Researcher: This site on ATG10, a ubiquitin-like-conjugating enzyme from Phytophthora, mixes leucines, prolines and a tyrosine with serines and glutamines. How does a 63-residue minibinder cover the greasy parts while accommodating the polar ones?

The target is: MRGSLSYEKFCMEADELVRRSHEVASKQEVGKDSCVATWEWRHGNRQHLDGDSYLVSTGNTRQYQVATILQPQNVKTALLEFHIVYHTIYQTPVLYFRALAVDGTPLPTSIITRHIQFPGSNSRSTFIAMEAHPVLGKPFSFLHPCETAAAMQLLQTQSCTAPMAQVPQYLLSWLSLVQPLTGISPLDYYSIR

The starting binder is: SKMSYEEYMKLADKMLEKMKEAAAAGDEKRVKELYKELEKITKENLPPAQGTLMMAKIVFLLN

A model of the two together, with the target as the first chain:
């Protein structure tokens, strides 16, 4: 395994993520924690093709600052829409996303991503860019997958303590890699088996 | 809370073993508590990119 997964494996894990997200959300007590992100299947018009089915999570909120001379503390709420789309060439999930104002109008995602910086880091190991969504054909921001396969491959290498013979759940580990952007913890979906 | 890398790695290994023990005992809440604690320690002691990779590895090994 070279840090990739087949589309069939992606779909199996995505099915589990969808079911688990709704199960956990249905059990969540109102007002106790932030809402667990739920995932839904969406499909294009060519469902026989790999990558035509993908996951969407909506209703994710993020605060951002709008700096003005008179009100430097002006904070607004963006609604973030996250898509998990399988990339047939990289053979990895890819994060596509967009930001909307509460009234539904598009916001530039740079307002959100500008604040996702590590102090003192000039690394370009993670790229956020714009391109047409592979299924919808509309412009979305995306997290370029060039580092994804290498990162996942590193996770799959033998630890100094125990070799891994069985393929673990790729998608939950992948969610951890993109968590700095999404704020969605894979632990929200964790269950003992 | 400034640890050397070697001290951090030893702590992370111990906490992972405790998470696996809690999982074997069926204590899902304890697994999540330990994970969140390690996540905080990781953010305080590792560069962000390395911390993200470490926490992804923990999730990978818990599955």
């Amino acid at each position: 395994m070279r840090g990739s997964l087949s589309y069939e494996k992606f779909c199996m894990e995505a099915d589990e993520l969808v079911r688990r997200s709704h199960e956990v959300a249905s059990k969540q007590e109102v007002g106790k924690d932030s809402c667990v992100a739920t995932w839904e299947w969406r499909h294009g018009n060519r469902q026989h093709l790999d990558g035509d089915s993908y996951l969407v999570s909506t209703g994710n909120t993020r605060q951002y600052q709008v700096a003005t001379i008179l009100q430097p503390q002006n904070v607004k709420t963006a609604l973030l829409e996250f898509h998990i789309v399988y990339h047939t060439i990289y053979q990895t999930p890819v994060l596509y996303f967009r930001a909307l104002a509460v009234d539904g109008t598009p916001l530039p995602t740079s307002i959100i991503t500008r604040h996702i910086q590590f102090p003192g880091s000039n690394s370009r190991s993670t790229f956020i860019a714009m391109e047409a969504h592979p299924v919808l054909g509309k412009p979305f921001s995306f997290l370029h997958p060039c580092e994804t396969a290498a990162a996942m491959q590193l996770l799959q290498t033998q630890s100094c303590t125990a070799p891994m013979a069985q393929v673990p759940q790729y998608l939950l580990s992948w969610l951890s890699l993109v968590q700095p952007l999404t704020g969605i913890s894979p632990l929200d979906y964790y269950s003992i088996r | 809370s400034k640890m050397s890398y070697e001290e951090y790695m030893k702590l992370a290994d111990k906490m992972l073993e405790k998470m696996k023990e809690a999982a074997a005992a069926g204590d899902e809440k304890r697994v999540k508590e330990l994970y969140k604690e390690l996540e905080k320690i990781t953010k305080e002691n590792l560069p962000p990119a390395q911390g993200t990779l470490m926490m992804a590895k923990i999730v990978f090994l818990l599955n």

Modeller: Binder helix 3 lies against target L155, L172 and L177, while helix 2 meets target L187 and Y190. All structures and binding effects here are computed predictions, not measurements. Each variant is built on and compared with the reference, the best design so far.

Researcher: Does A23→E + V31→A make a better binder?

Modeller: No, a far worse one is predicted. A23 in helix 1 grazes target Y190 and I192, and V31 in helix 2 rests on Y190. The variant has no reliable pose. Added charge or lost hydrophobic bulk could be responsible.

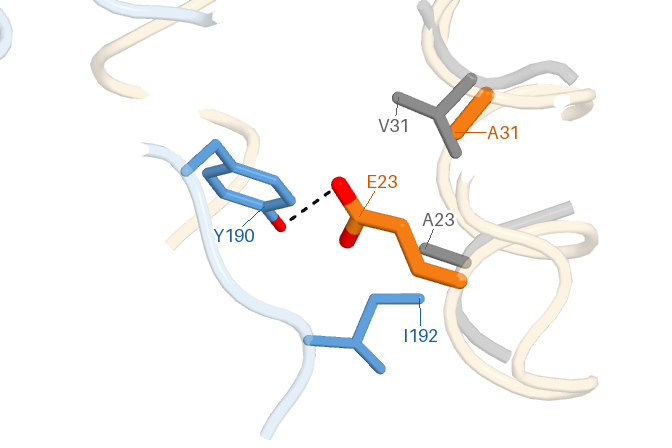
A23→E + V31→A near target Y190 and I192, with old side chains gray, new ones orange and target residues blue. Here and below, any dashes link polar atoms that lie close in one sampled model; the description keeps to bonds found in a majority of the models.

Researcher: True or false: L62→E would cost some binding.

Modeller: True, the predicted loss is large. L62 in helix 3 only brushes target Y190, yet glutamate leaves the binder without a dependable placement. That light contact hardly explains the result.

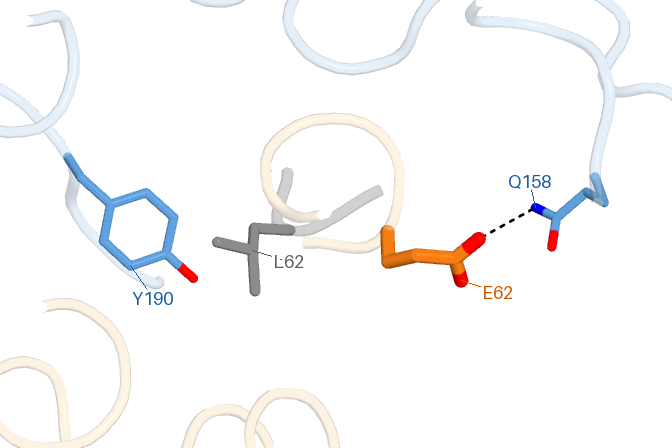
L62→E near target Q158 and Y190.

Researcher: Rank F60→M against the reference: which binds more strongly?

Modeller: The variant is predicted to be far stronger and becomes the reference. This helix 3 position keeps target L155 and S173, including a backbone hydrogen bond to the serine, and exchanges Q156 and P168 for V167. Binder L61 also reaches target S159. Flexible methionine may fit better than a rigid ring.

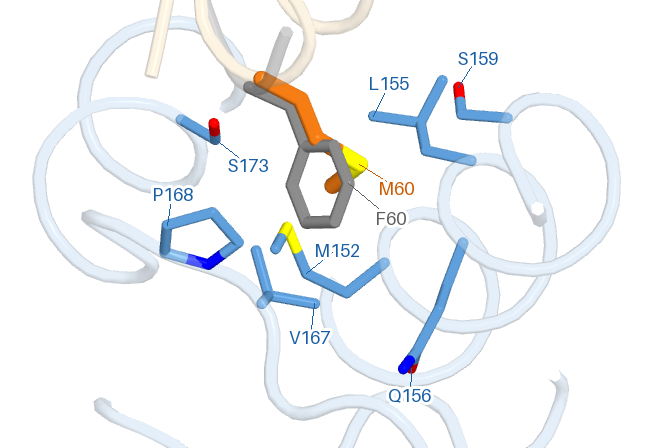
F60→M among target L155, Q156, V167, P168 and S173.

Researcher: True or false: M60→Y would outperform the reference.

Modeller: False, it is expected to fall far short. Tyrosine retains target L155 and V167 and adds Q156 and S159, but no longer nestles against S173, and binder L53 loses target L155. Both aromatics trail methionine, suggesting that shape matters here.

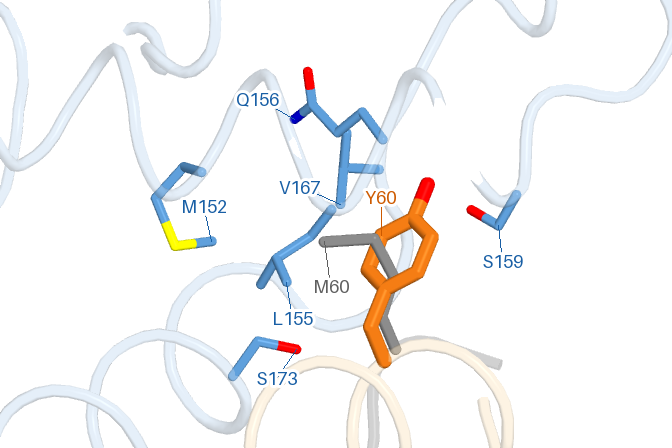
M60→Y among target L155, Q156, S159 and V167.

Researcher: What is the net effect of A23→W + Y35→T?

Modeller: A large predicted loss. In the reference, A23 skims target Y190 and I192, and Y35 in helix 2 covers target L187. No trustworthy complex emerges afterwards, so crowding at 23 and lost coverage at 35 are both possible.

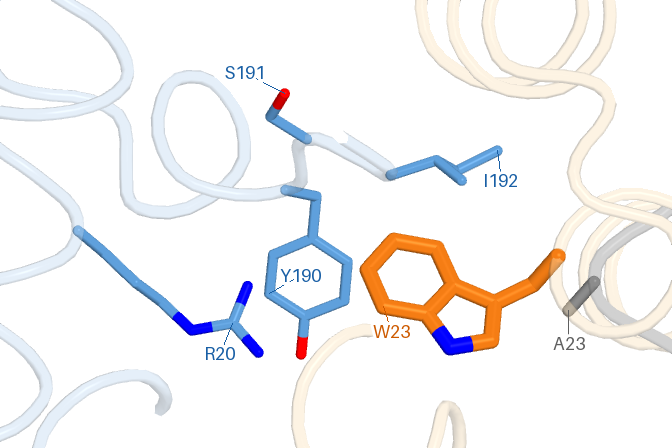
A23→W near target R20, Y190 and I192.

Researcher: What is the expected outcome of Y35→L + V59→I?

Modeller: Probably diminished binding. L35 keeps target L187 and adds Y190, while I59 in helix 3 keeps target L172 and S173 and adds P186 and L187. However, binder K32 and K36 lose target L187, so these hydrophobic swaps may disturb their neighbours.

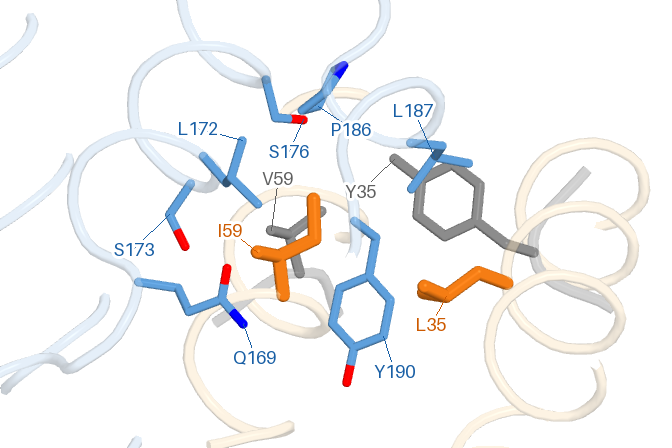
Y35→L + V59→I beside target L172, P186, L187 and Y190.

Researcher: Does A23→Q + E28→D improve the binder?

Modeller: No, it is computed to be much worse. Q23 still only grazes target Y190. In helix 2, E28 forms a salt bridge with target R20 and leans on Y190, whereas aspartate loses both while staying on S191 and I192. Its shorter reach may matter, but Q23 could contribute.

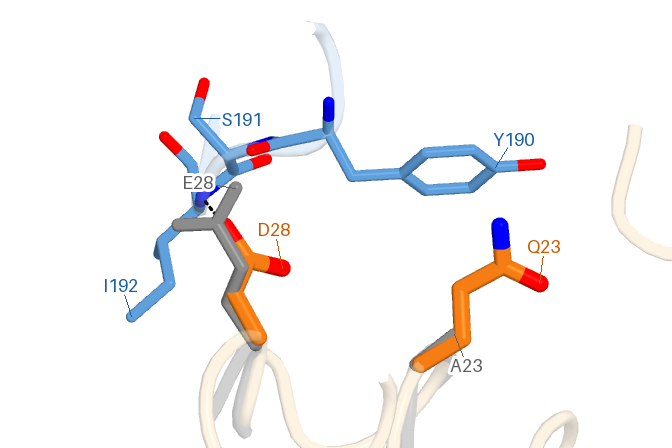
A23→Q + E28→D near target Y190, S191 and I192, with the old binder laid onto the new pose.

Researcher: True or false: A56→R would weaken binding.

Modeller: True, severely in the prediction. A56 in helix 3 sits against target L177 and makes a backbone hydrogen bond to S176. Arginine yields no credible pose, probably because this snug spot cannot house a long, charged chain.

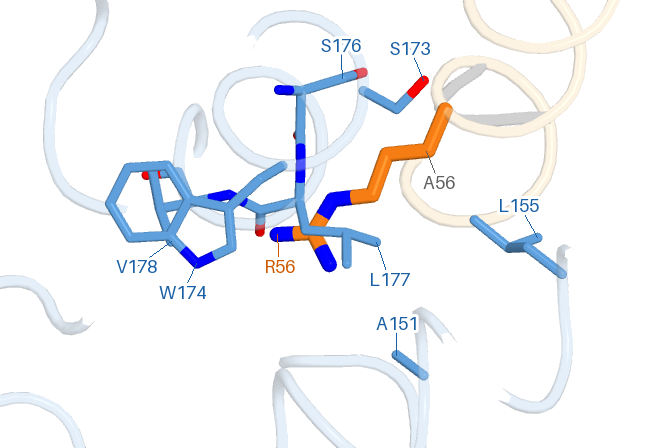
A56→R near target L155, S176 and L177, laid onto the earlier pose.

Researcher: Which binds more strongly, K32→M or the reference?

Modeller: The reference, as modelled. K32 in helix 2 lies across target L187 and Y190, close to the similarly charged target R20. Methionine removes that repulsion but scarcely reaches L187, and binder E28 loses its salt bridge. Lysine's packing may outweigh its awkward charge.

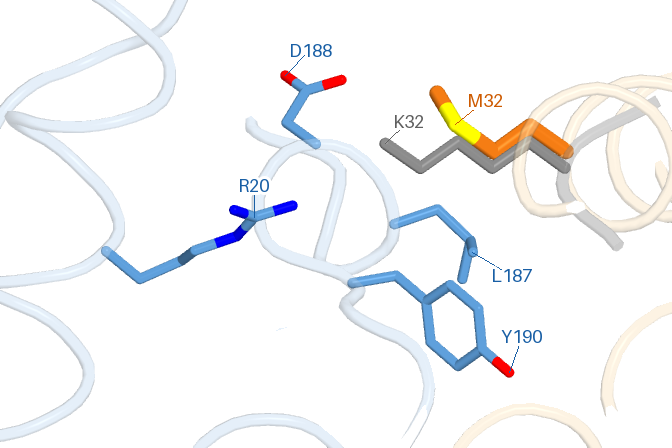
K32→M near target R20, L187 and Y190.

Researcher: True or false: Y35→N + A56→L would beat the reference.

Modeller: False, it is predicted to underperform. The binder sits differently: position 35 moves from target L187 to I192, and 56 leaves target S176 and L177 for a patch including L172, P186 and Y190. Leucine may not fit the original seat, though its effect is not isolated.

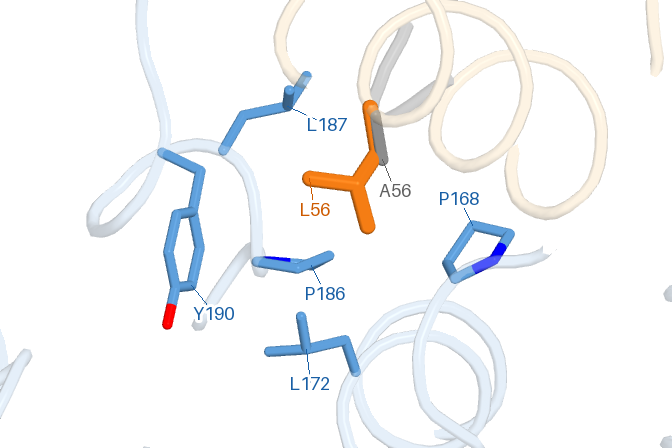
A56→L among target L172, P186 and Y190, with the old binder laid onto the new pose.

Researcher: What is the net effect of G26→H + N63→R?

Modeller: Essentially none is predicted, so the reference stays. Both are loop positions. Histidine settles on target I192, which glycine only skims, while arginine keeps target P168 but gives up Q169. Together these larger side chains seem tolerated.

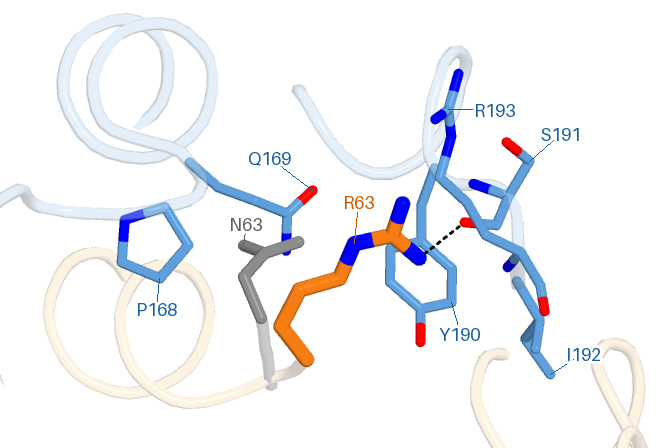
N63→R near target P168, Q169 and Y190.

Researcher: What outcome is expected from K32→D?

Modeller: Probably much weaker binding, with no convincing predicted pose. A negative charge might seem to suit target R20, but aspartate lacks the long chain that lysine lays over target L187 and Y190. Since methionine also falls short, both reach and lysine's charged tip may matter.

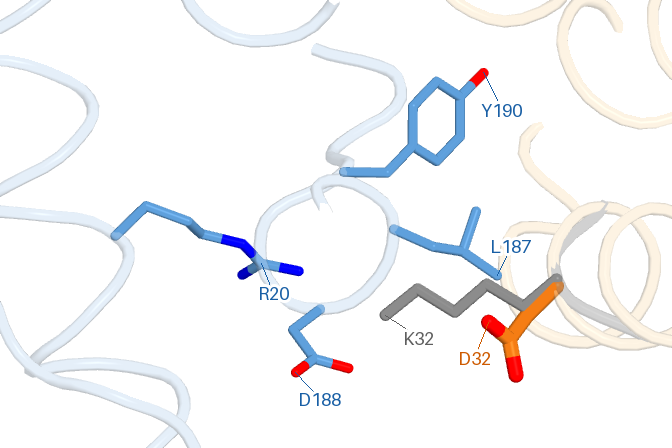
K32→D near target R20, L187, D188 and Y190, laid onto the earlier pose.

Researcher: Does A49→K make a better binder?

Modeller: No, predicted binding is about the same, and alanine stays. A49 in helix 3 brushes target Q117, F118 and P119. Lysine lies more fully along F118, P119 and G120, but binder L53 loses target L155, perhaps offsetting any benefit.

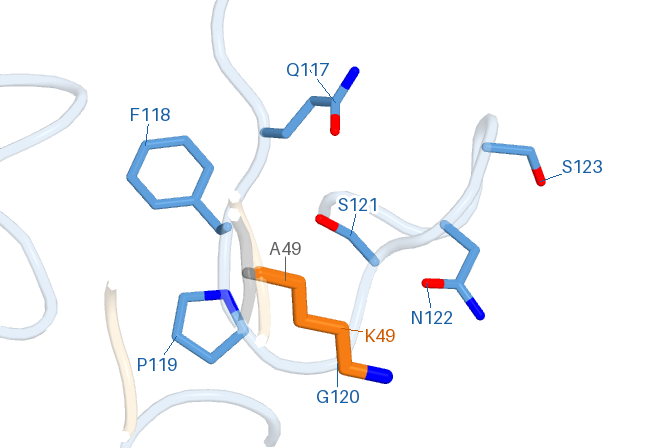
A49→K beside target F118, P119 and G120.

Researcher: True or false: E28→L would sacrifice some binding.

Modeller: False, modelled binding is retained, though the reference stands. Leucine keeps target Y190 and I192 without the salt bridge to target R20. The bridge therefore looks dispensable when that packing survives.

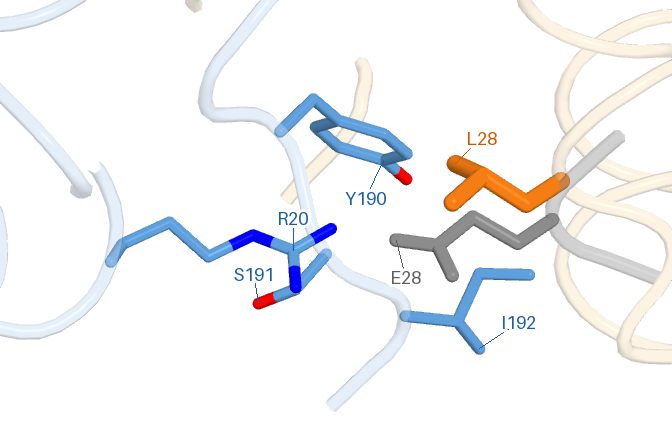
E28→L near target R20, Y190 and I192.

Researcher: How does E28→S + V59→L rank against the reference?

Modeller: The reference is predicted to bind more strongly. Serine keeps only target I192. L59 holds target L172 but trades S173 for P186, and binder M60 loses its packing and hydrogen bond with target S173. Either substitution could account for the decline.

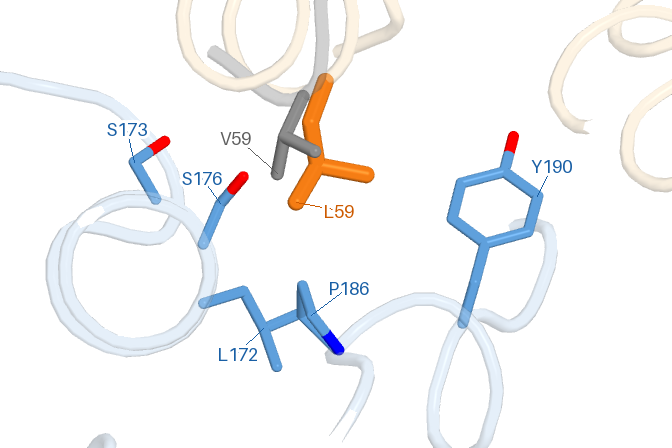
V59→L among target L172, S173 and P186.

Researcher: True or false: L53→R would outperform the reference.

Modeller: False, computed binding is far poorer. L53 in helix 3 presses on target P119 and L155, whereas arginine makes only glancing contact with them. A charged group probably suits this nonpolar patch badly.

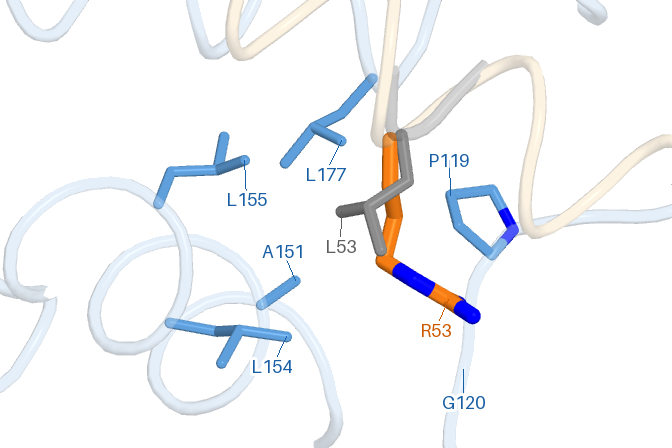
L53→R near target P119, L155 and L177.

Researcher: What is the net effect of A23→W + V59→N?

Modeller: A large loss is predicted, with no reliable placement. Asparagine puts a polar amide where valine meets target L172 and S173, and tryptophan adds bulk near target Y190. Every variant at 23 fares badly, but each carries a second substitution, so the cause remains open.

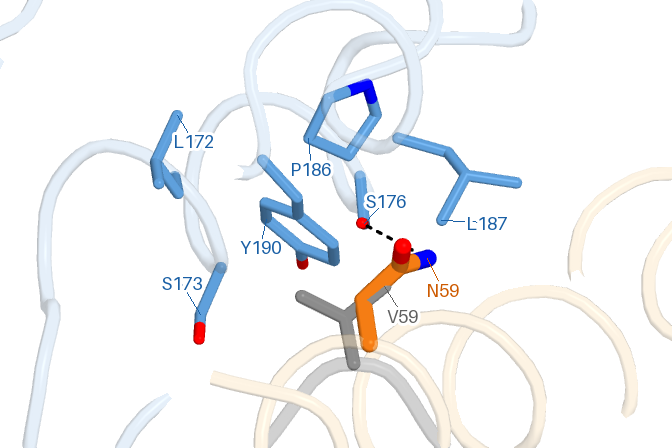
V59→N near target L172, S173 and P186.

Researcher: What is the expected outcome of K57→L + N63→F?

Modeller: Probably improved binding, and this variant becomes the reference. L57 in helix 3 keeps lysine's contact with target L155, now without a charge. At the binder's end, N63 touches target P168 and Q169, whereas phenylalanine spans Q169, L172, P186, L187 and Y190. Covering that hydrophobic patch plausibly helps, but neither substitution is tested alone.

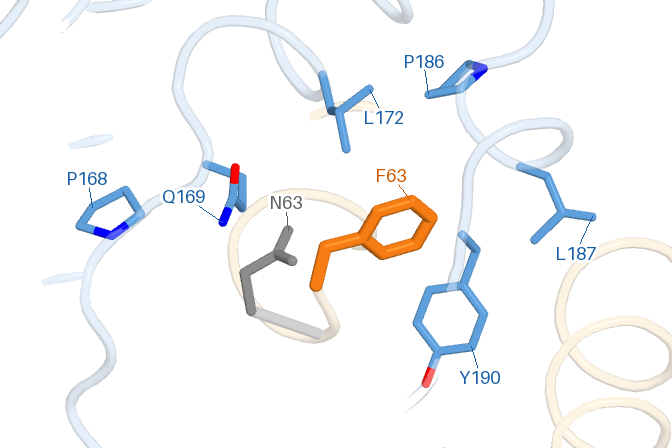
N63→F among target Q169, L172, P186, L187 and Y190.

Researcher: Which design is best overall?

Modeller: The one carrying K57→L + F60→M + N63→F, predicted to bind far better than the start, with a confidently modelled interface.

Its sequence is: SKMSYEEYMKLADKMLEKMKEAAAAGDEKRVKELYKELEKITKENLPPAQGTLMMALIVMLLF

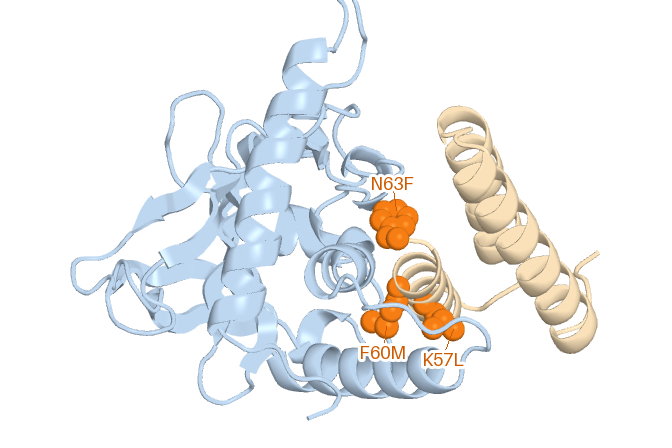
The final complex, with the target pale blue, the binder pale orange and the substituted side chains as orange spheres.

Researcher: What does this target want from a binder?

Modeller: The predictions favor a closely fitted, largely nonpolar face on helix 3. That means leucine at 53 against target P119, a small alanine at 56 where the helix hydrogen-bonds to target S173 and S176, valine at 59 on target L172, and flexible methionine at 60 between target L155 and S173. As a pair, leucine at 57 and phenylalanine at 63 extend that face.

On helix 2, they favor coverage of target L187, Y190 and I192, with glutamate or leucine at 28 and lysine at 32. Binder V31 and Y35 look worth keeping, although, like A23 and V59, they are only ever changed alongside another position.

They disfavor aromatics at 60, arginine at 53 or 56, glutamate at 62, aspartate or methionine at 32, and possibly short side chains at 28. Extra contacts or matching charges alone do not ensure better predicted binding, and a substitution seems to need to preserve the packing around it.